KaiB domain-containing protein, from an unclassified member of Candidatus Rokubacteria, is the target in these notes. In cyanobacteria, KaiB is known as a component of the circadian clock.

Target sequence: MGKRPDRRESFVVRLYVADREATAVRAIANLEALCREFLPSGCELEIIDILREPQRGLDDSIMVTPTLIKLAPPPARRIFGDLSNRGRLLDAMGLTGLELSPPRP

The site on the target is a largely greasy surface with charged edges. I50, L51, L58, I62, M63, V64 and F80 supply most of the hydrophobic area. P54 and Q55 lie at one end, D59 offers a negative charge, and R78 and R88 offer positive ones.

The binder is an 89-residue minibinder with three helices. In the starting design, helix 1 runs along the site from H15, near the target's P54, to L29, near V64 and F80. Helix 2 covers F80 and R88, and helix 3 adds F69, N73, F77 and I80 around L58 and M63.

Starting design: SEEDRKLQEEIPELHEKIIELMKQIRKLLDEIDEDEAERLLEYLREKFSGPLKKPVYKDGFDPKELIDFLSRNIKLFEEIVDYLKEYLQ

Co-folded model of the target and the binder:
């Protein structure tokens, strides 16, 4: 019996953006869709706009936006871009290899 | 004071410069394979993690210390841009 992520595990993610331009909007939408589909219990999602809070980006060593940081569950993972590659997004979130029920509309 | 006012006006300009450098970094990374670009970012983060510590204060911030911190980050980001340009040659 292999180990599977517990759906009750608390997911904590931060998505850093600069302004609400098209790439940032796409990254937000892609992340929110993934959370709805795979984390129905919810995840603790914080979206940080470095135009409004620039020091936070520097505190987390952000070198490019958009950047997603999954802080929990361990290990911490990072991925940049508009998050349109679902496989890479699932891998960054630690969700690859899960046996999932067929999605419902 | 007029000196304090001028310092406070400089801070947004330094943030804008950092954001522009991030845009340059992104354009350069877009020319690299996604997996390799992530590894390069991880390497660069480890290489530069020490100098990026910002001062801690409980009642606010000293504009001069913030400007110095931002200026050091700008130099760091410029070095990262130069590194990536050379990487792509």
């Amino acid at each position: 019996m292999g180990k599977r992520p517990d759906r009750r595990e608390s997911f904590v993610v931060r998505l850093y953006v600069a302004d609400r331009e098209a790439t940032a909007v796409r990254a937000i939408a892609n992340l929110e869709a993934l959370c709805r589909e795979f984390l129905p219990s919810g995840c603790e999602l914080e979206i940080i706009d470095i135009l409004r809070e620039p020091q936070r980006g520097l505190d987390d060593s952000i070198m490019v936006t958009p950047t997603l940081i999954k802080l929990a569950p361990p290990p911490a993972r990072r991925i940049f871009g508009d998050l349109s590659n679902r496989g890479r997004l699932l891998d960054a979130m630690g969700l690859t290899g899960l046996e999932l029920s067929p999605p419902r509309p | 004071s007029e000196e304090d006012r001028k310092l406070q006006e400089e801070i947004p300009e330094l943030h804008e410069k950092i954001i522009e450098l991030m845009k340059q970094i992104r354009k350069l990374l877009d020319e690299i394979d996604e997996d390799e670009a992530e590894r390069l970012l991880e390497y660069l983060r480890e290489k530069f993690s020490g100098p990026l510590k910002k001062p801690v204060y409980k009642d606010g911030f000293d504009p001069k210390e913030l400007i110095d911190f931002l200026s050091r980050n700008i130099k760091l980001f410029e070095e990262i841009v130069d590194y990536l340009k050379e990487y792509l040659q």

Everything said here about structure or binding comes from computation; none of it has been measured in a laboratory.

Each round applies one or more mutations to the baseline, the best design so far. A round that beats the baseline replaces it; otherwise the baseline stays. Try guessing each result from the mutations alone.

## Round 1: H15G + D35M + E38Q

The first mutation is in helix 1, the other two in helix 2. The trio is predicted to be harmless, with no real change, so the baseline stays. G15 loses the contact with the target's P54, and M35 gives up a salt bridge with R88. Q38 also loses its salt bridge with R88, but keeps the side-chain hydrogen bond to the backbone of F80. That kept bond, along with E34's remaining salt bridge to R88, may cushion the losses.

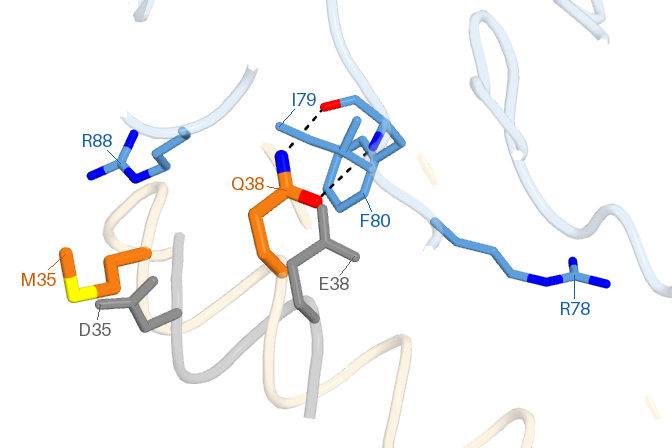
Binder mutations D35M and E38Q near the target's R78, I79, F80 and R88, with old side chains in gray, new ones in orange and target residues in blue. These views use one predicted model apiece and draw its polar contacts as dashes; some don't hold up in repeat predictions, and the text doesn't count them.

## Round 2: L29Y + E38W + I80F

One residue changes in each helix, and all three become aromatic. The combination underperforms in silico by a wide margin, and the baseline stays. Before, L29 sits against the target's V64 and F80, E38 bonds to F80 and R88, and I80 touches M63. Afterwards the binder cannot be placed reliably, so there are no new contacts to compare. Added bulk at close-fitting positions may be the trouble, but no single mutation can be blamed.

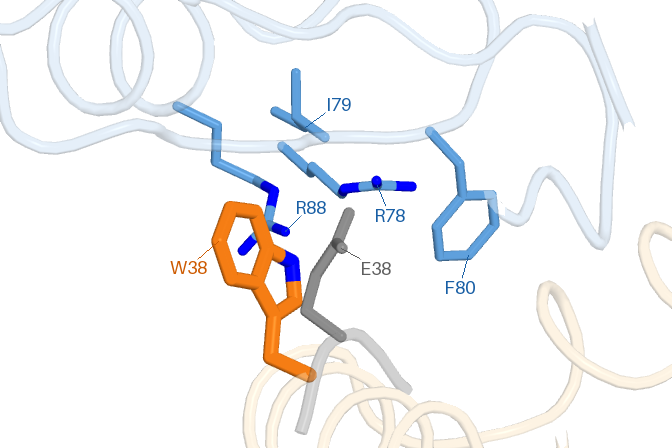
E38W, with the variant laid onto the earlier design's pose, near the target's R78, I79, F80 and R88.

## Round 3: H15Y + I18T + K54L

Two mutations fall in helix 1 and one in the loop before helix 3. Together they come out behind in the prediction, and the baseline is unchanged. Y15 still rests on the target's P54. T18 loses I18's contact with L58, and L54 keeps Q55 but not the salt bridge K54 makes with D59. A likely reason is that a greasy contact and a charge pair vanish together, though their shares cannot be separated.

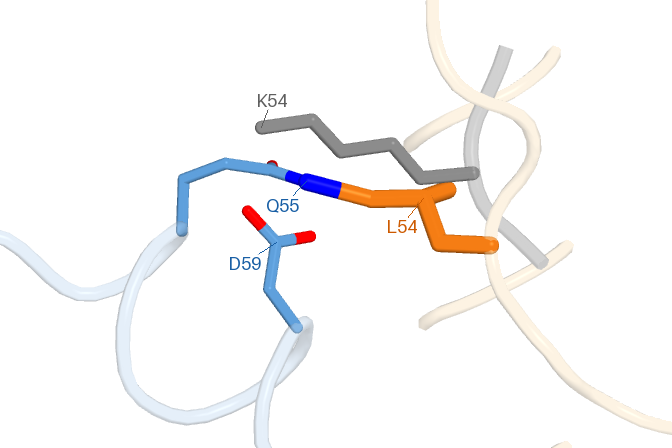
K54L in the binder's loop, near the target's Q55 and D59.

## Round 4: L66F

This single mutation is in helix 3, at the edge of the interface. Computed binding stays about level, so the baseline is kept. L66 only grazes the target's Q55, and F66 does the same. The larger aromatic ring finds no new partner, which fits the flat result.

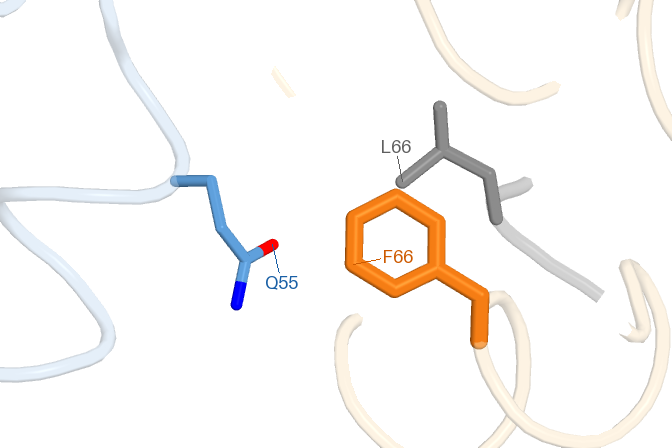
L66F in helix 3, near the target's Q55.

## Round 5: L44P + K54Q + L66K

The mutations sit in helix 2, the loop and helix 3. Computed binding goes down, and the baseline stays. P44 still meets the target's M63, and K66 makes a firmer contact with Q55 than L66 does. Q54, however, loses K54's contacts with Q55 and D59, including the salt bridge. Glutamine carries no charge to pair with D59, which may explain part of the drop; a proline within a helix is another suspect.

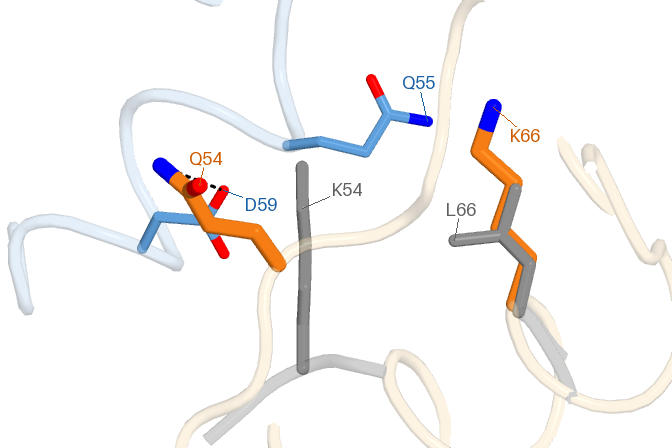
K54Q and L66K, with the old binder laid onto the new pose, near the target's Q55 and D59.

## Round 6: H15W + R26P + F77R

Helix 1 takes two mutations and helix 3 one. The set is predicted to be strongly harmful, and the baseline stays. W15 actually widens its reach, from the target's P54 to Q55 and L58 as well. But P26 loses R26's contact with V64, R77 gives up L58, and the whole binder shifts, costing M22 and L41 their contacts with M63. Proline tends to disturb helices and arginine puts charge in a greasy area, so either could outweigh the gain at 15.

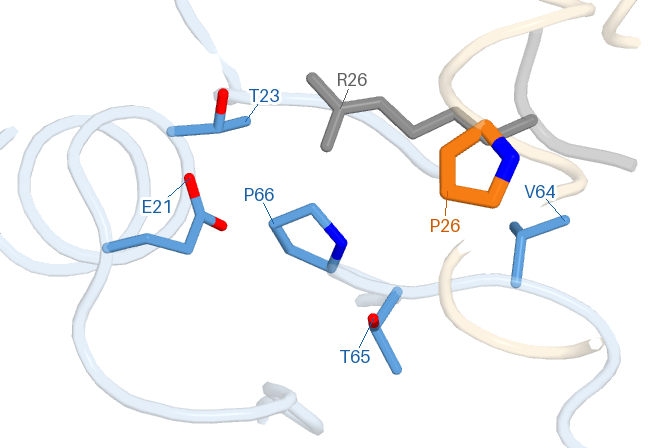
R26P in helix 1, near the target's E21, T23, V64, T65 and P66.

## Round 7: H15Y

This is a single mutation, near the start of helix 1's contact surface. It outperforms the baseline in silico and becomes the new baseline, so Y15 is carried forward. H15 touches only the target's P54, whereas Y15 spans P54, Q55 and L58. The plausible reason is size: tyrosine's larger aromatic side chain covers more of this patch. With nothing else changed, the predicted gain belongs to this mutation.

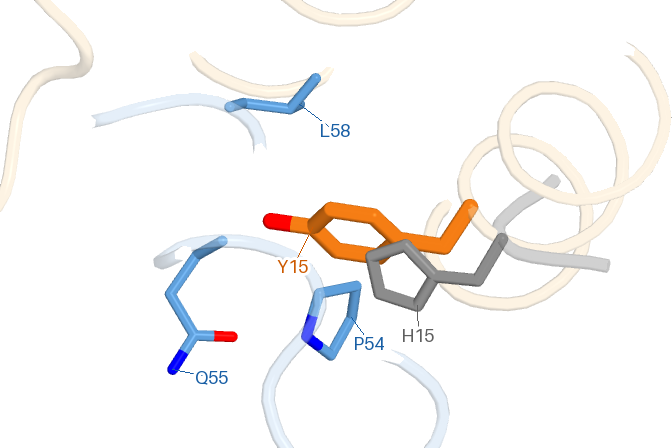
H15Y in helix 1, near the target's P54, Q55 and L58.

## Round 8: I25A + R26K + E38V

Two neighbors in helix 1 change along with one residue in helix 2. The result is a large predicted loss, and the baseline with Y15 stays. K26 no longer makes R26's hydrogen bond to the backbone of the target's T65. V38 still touches F80 and R88 but has neither the salt bridge nor the hydrogen bond of E38. L29 and A37 also lose F80. Valine cannot replace glutamate's polar bonds, a likely contributor among three entangled changes.

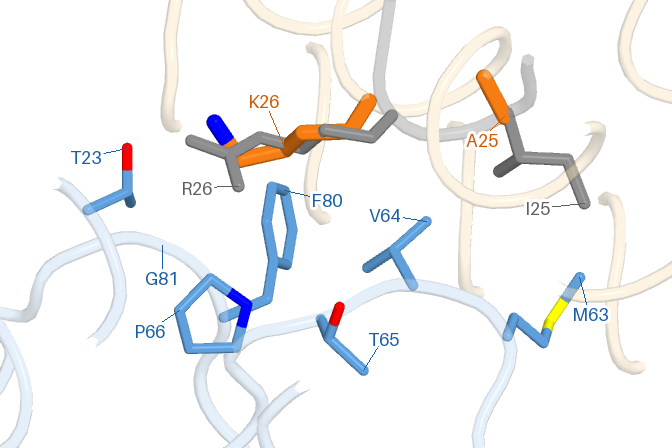
I25A and R26K in helix 1, near the target's T23, M63, V64, T65, P66, F80 and G81.

## Round 9: M22I + I25V + L52R

Two mutations are in helix 1 and the third is in the loop after helix 2. The trio comes out ahead in the prediction, so I22, V25 and R52 join Y15 in the new baseline. I22 keeps M22's contacts with the target's I50 and M63 and adds V64. V25 grazes M63 and V64 just as I25 does, and residue 52 touches nothing on the target before or after. The extra greasy contact at 22 is a reasonable explanation, but the credit is shared by all three.

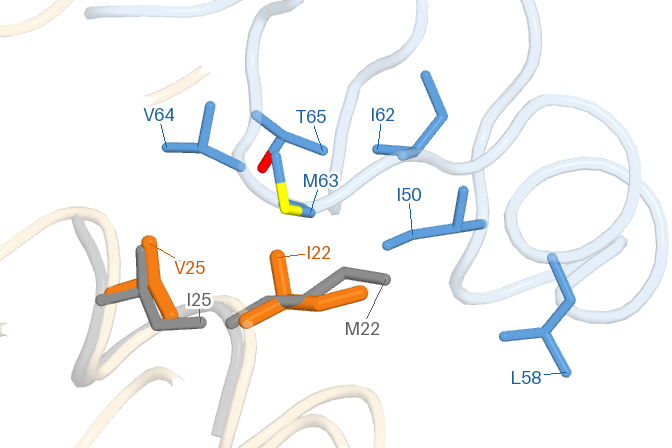
M22I and I25V in helix 1, near the target's I50, L58, I62, M63, V64 and T65.

## Round 10: R26G

One helix 1 residue loses its entire side chain. The mutation is predicted to be harmless, with binding about unchanged, and the baseline stays. R26 rests on the target's V64 and hydrogen-bonds to the backbone of T65; G26 merely brushes V64. The contacts alone would suggest a loss, so they do not explain the tie. Perhaps this arginine's bonds contribute little overall.

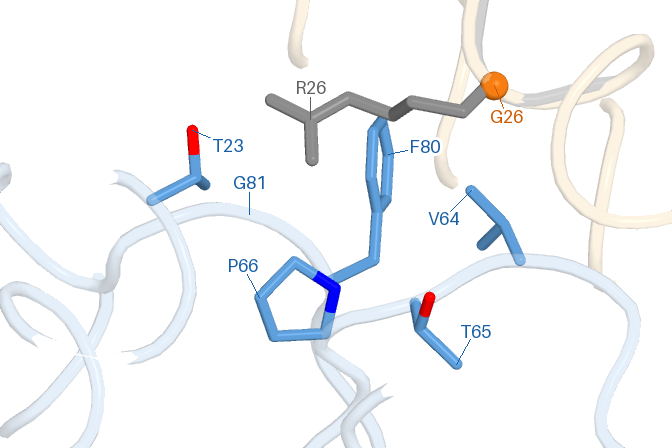
R26G in helix 1, near the target's T23, V64, T65, P66, F80 and G81.

## Round 11: R5E

This mutation reverses a charge near the start of helix 1, away from the interface. Computed binding holds roughly steady, and the baseline is kept. Neither R5 nor E5 has a lasting contact with the target, which fits the result. R26 loses its hydrogen bond to the backbone of T65 here too, again without a visible penalty.

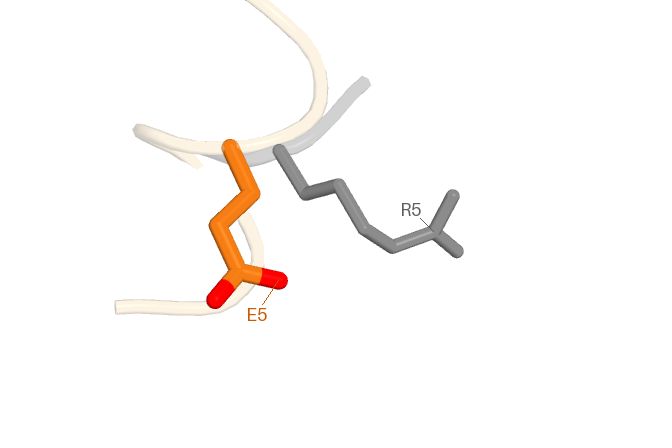
R5E in helix 1, where no target residue is close enough to be drawn.

## Round 12: I18K + R26F + D35E

Helix 1 changes twice and helix 2 once. The trio falls far behind in the prediction, and the baseline stays. I18 normally sits against the target's L58, R26 against V64, and D35 only grazes R88. The variant has no trustworthy placement, so its contacts cannot be read. Lysine's charge is a poor match for greasy L58, which makes I18K a natural suspect, though not a proven one.

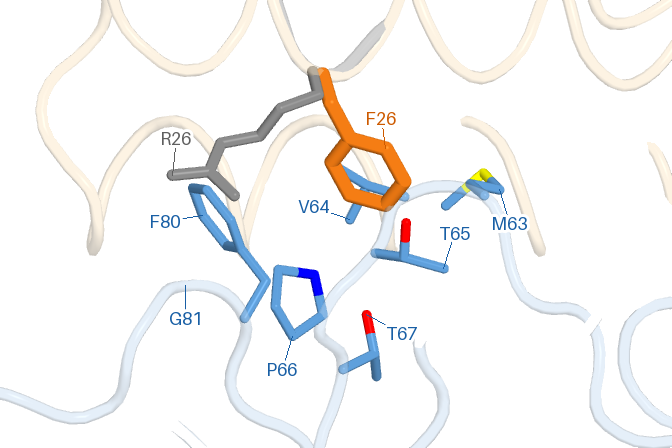
R26F, with the variant laid onto the earlier design's pose, near the target's M63, V64, T65, P66, T67, F80 and G81.

## Round 13: I22K + L29F + R45W

Two core-facing positions in helix 1 change, plus one in helix 2. Computed binding goes down sharply, and the baseline is unchanged. I22 touches the target's I50, M63 and V64; L29 touches V64 and F80; R45 touches S61, M63 and R78. Once more the model gives no reliable placement. A charged lysine amid I50, M63 and V64 would be costly, a likely but unisolated cause.

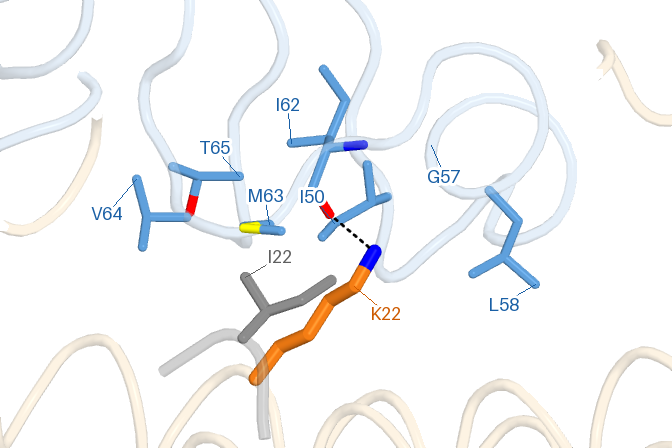
I22K in helix 1, near the target's I50, G57, L58, I62, M63, V64 and T65.

## Round 14: L70I

This single mutation in helix 3 swaps one greasy side chain for another of equal size. No meaningful change is predicted, and the baseline stays. Both L70 and I70 just brush the target's L58. With similar chemistry and the same light contact, a tie is unsurprising.

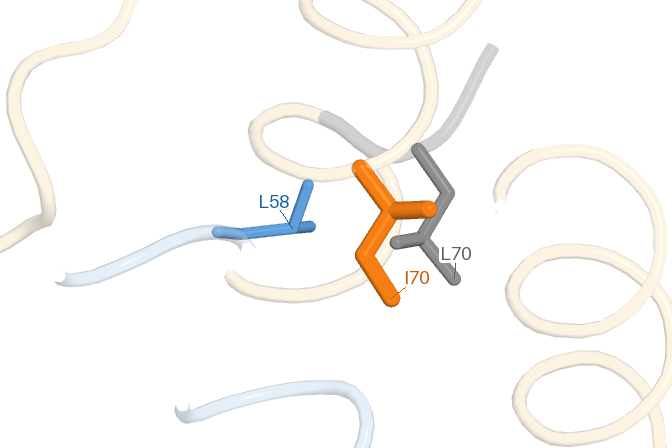
L70I in helix 3, near the target's L58.

## Round 15: L29V + E38Y + L41M

One mutation is in helix 1 and two are in helix 2. The combination is predicted to be harmless, neither better nor worse, so the baseline stays. V29 keeps the target's F80 but loses V64, which V25 picks up. M41 holds all of L41's contacts: M63, V64 and F80. Y38 loses the salt bridge with R88, yet still touches I79, F80 and R88 and hydrogen-bonds to the backbone of R78. Tyrosine's mix of ring and polar group may offset the lost charge.

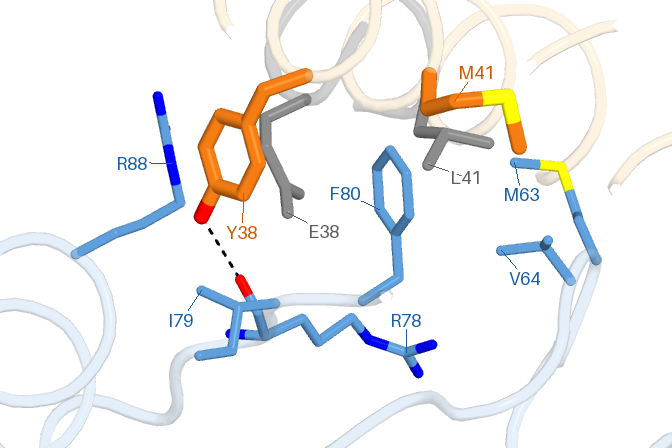
E38Y and L41M in helix 2, near the target's M63, V64, R78, I79, F80 and R88.

## Round 16: Y15V

A single mutation revisits position 15 in helix 1. It is predicted to be very harmful, and the baseline keeps Y15. The tyrosine rests on the target's P54 and Q55, while V15 reaches only P54, and the binder's pose shifts. Valine is smaller and has no aromatic ring, so it probably covers too little of this patch.

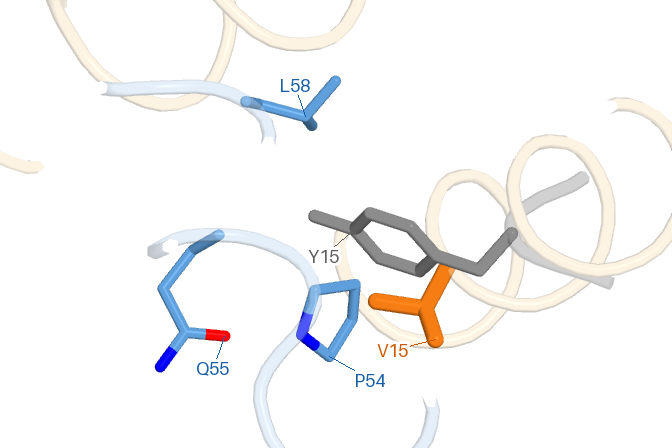
Y15V in helix 1, near the target's P54, Q55 and L58.

## Round 17: Y15F + E38F + F69L

The mutations are spread over all three helices. The trio underperforms in silico, and the baseline stays. F15 does well on contacts, touching the target's P54, Q55 and L58. F38 keeps only R88, losing I79, F80 and both polar bonds, while L69 and I18 loosen from L58. Phenylalanine cannot make E38's salt bridge or hydrogen bond, which may account for part of the loss.

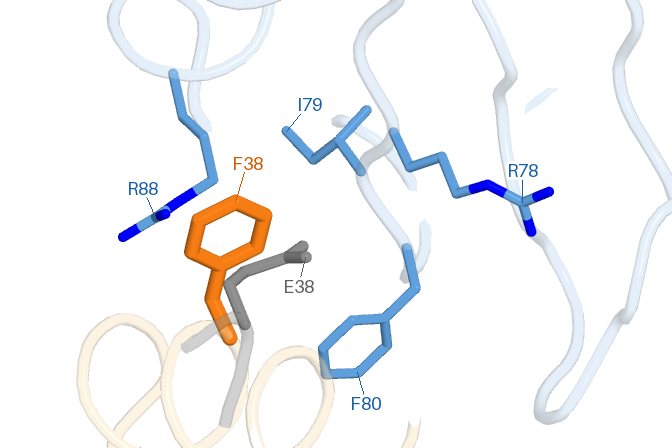
E38F in helix 2, near the target's R78, I79, F80 and R88.

## Round 18: A37S + L41F + R45Y

All three mutations lie in helix 2. Computed binding ends up about where it was, so the baseline remains. F41 keeps the target's M63, V64 and F80 and adds R78 and I79. Y45 removes a positive charge close to R78 and hydrogen-bonds to that residue. Against this, S37 loosens from F80, E38 loses its hydrogen bond to the F80 backbone, and I80 lets go of M63. Gains and losses seem to cancel.

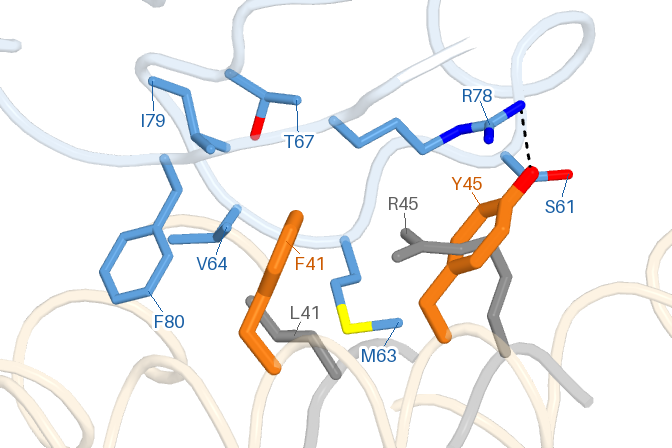
L41F and R45Y in helix 2, near the target's S61, M63, V64, T67, R78, I79 and F80.

## The final design

The best design overall is the baseline set in round 9. It differs from the start by H15Y + M22I + I25V + L52R, and is predicted to bind better than the start.

Final design: SEEDRKLQEEIPELYEKIIELIKQVRKLLDEIDEDEAERLLEYLREKFSGPRKKPVYKDGFDPKELIDFLSRNIKLFEEIVDYLKEYLQ

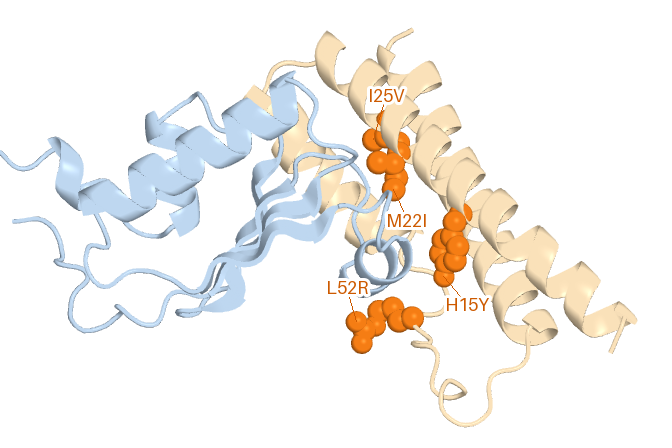
The whole final complex, with the target in pale blue, the binder in pale orange and the side chains that differ from the start as orange spheres.

## What this target wants from a binder

The predictions favor a large aromatic side chain at position 15, over the target's P54 and Q55. Tyrosine has the clearest support: it beats histidine and valine in single-mutation comparisons. Phenylalanine and tryptophan make similar contacts but appear only in losing combinations, so they remain open.

Along helix 1, positions 18, 22 and 29 face L58, I50, M63, V64 and F80, and greasy side chains of moderate size look best. Lysine at 18 or 22, and tyrosine or phenylalanine at 29, appear only in heavily losing sets. Valine at 29 is tolerated in company. Position 41 in helix 2 accepts leucine, and methionine or phenylalanine in mixed rounds.

Position 38 favors a side chain that can make polar bonds near F80 and R88. Glutamate does so, and glutamine and tyrosine sit in sets that hold level, while valine, phenylalanine and tryptophan sit in losing ones. At 54, lysine's pairing with D59 seems worth keeping, since both rounds without it do worse, though other changes came along.

Some positions matter less than they look. R26 can become glycine at no predicted cost, and R5E, L66F and L70I change little. What to avoid is charge against the greasy center and, more tentatively, proline within the helices.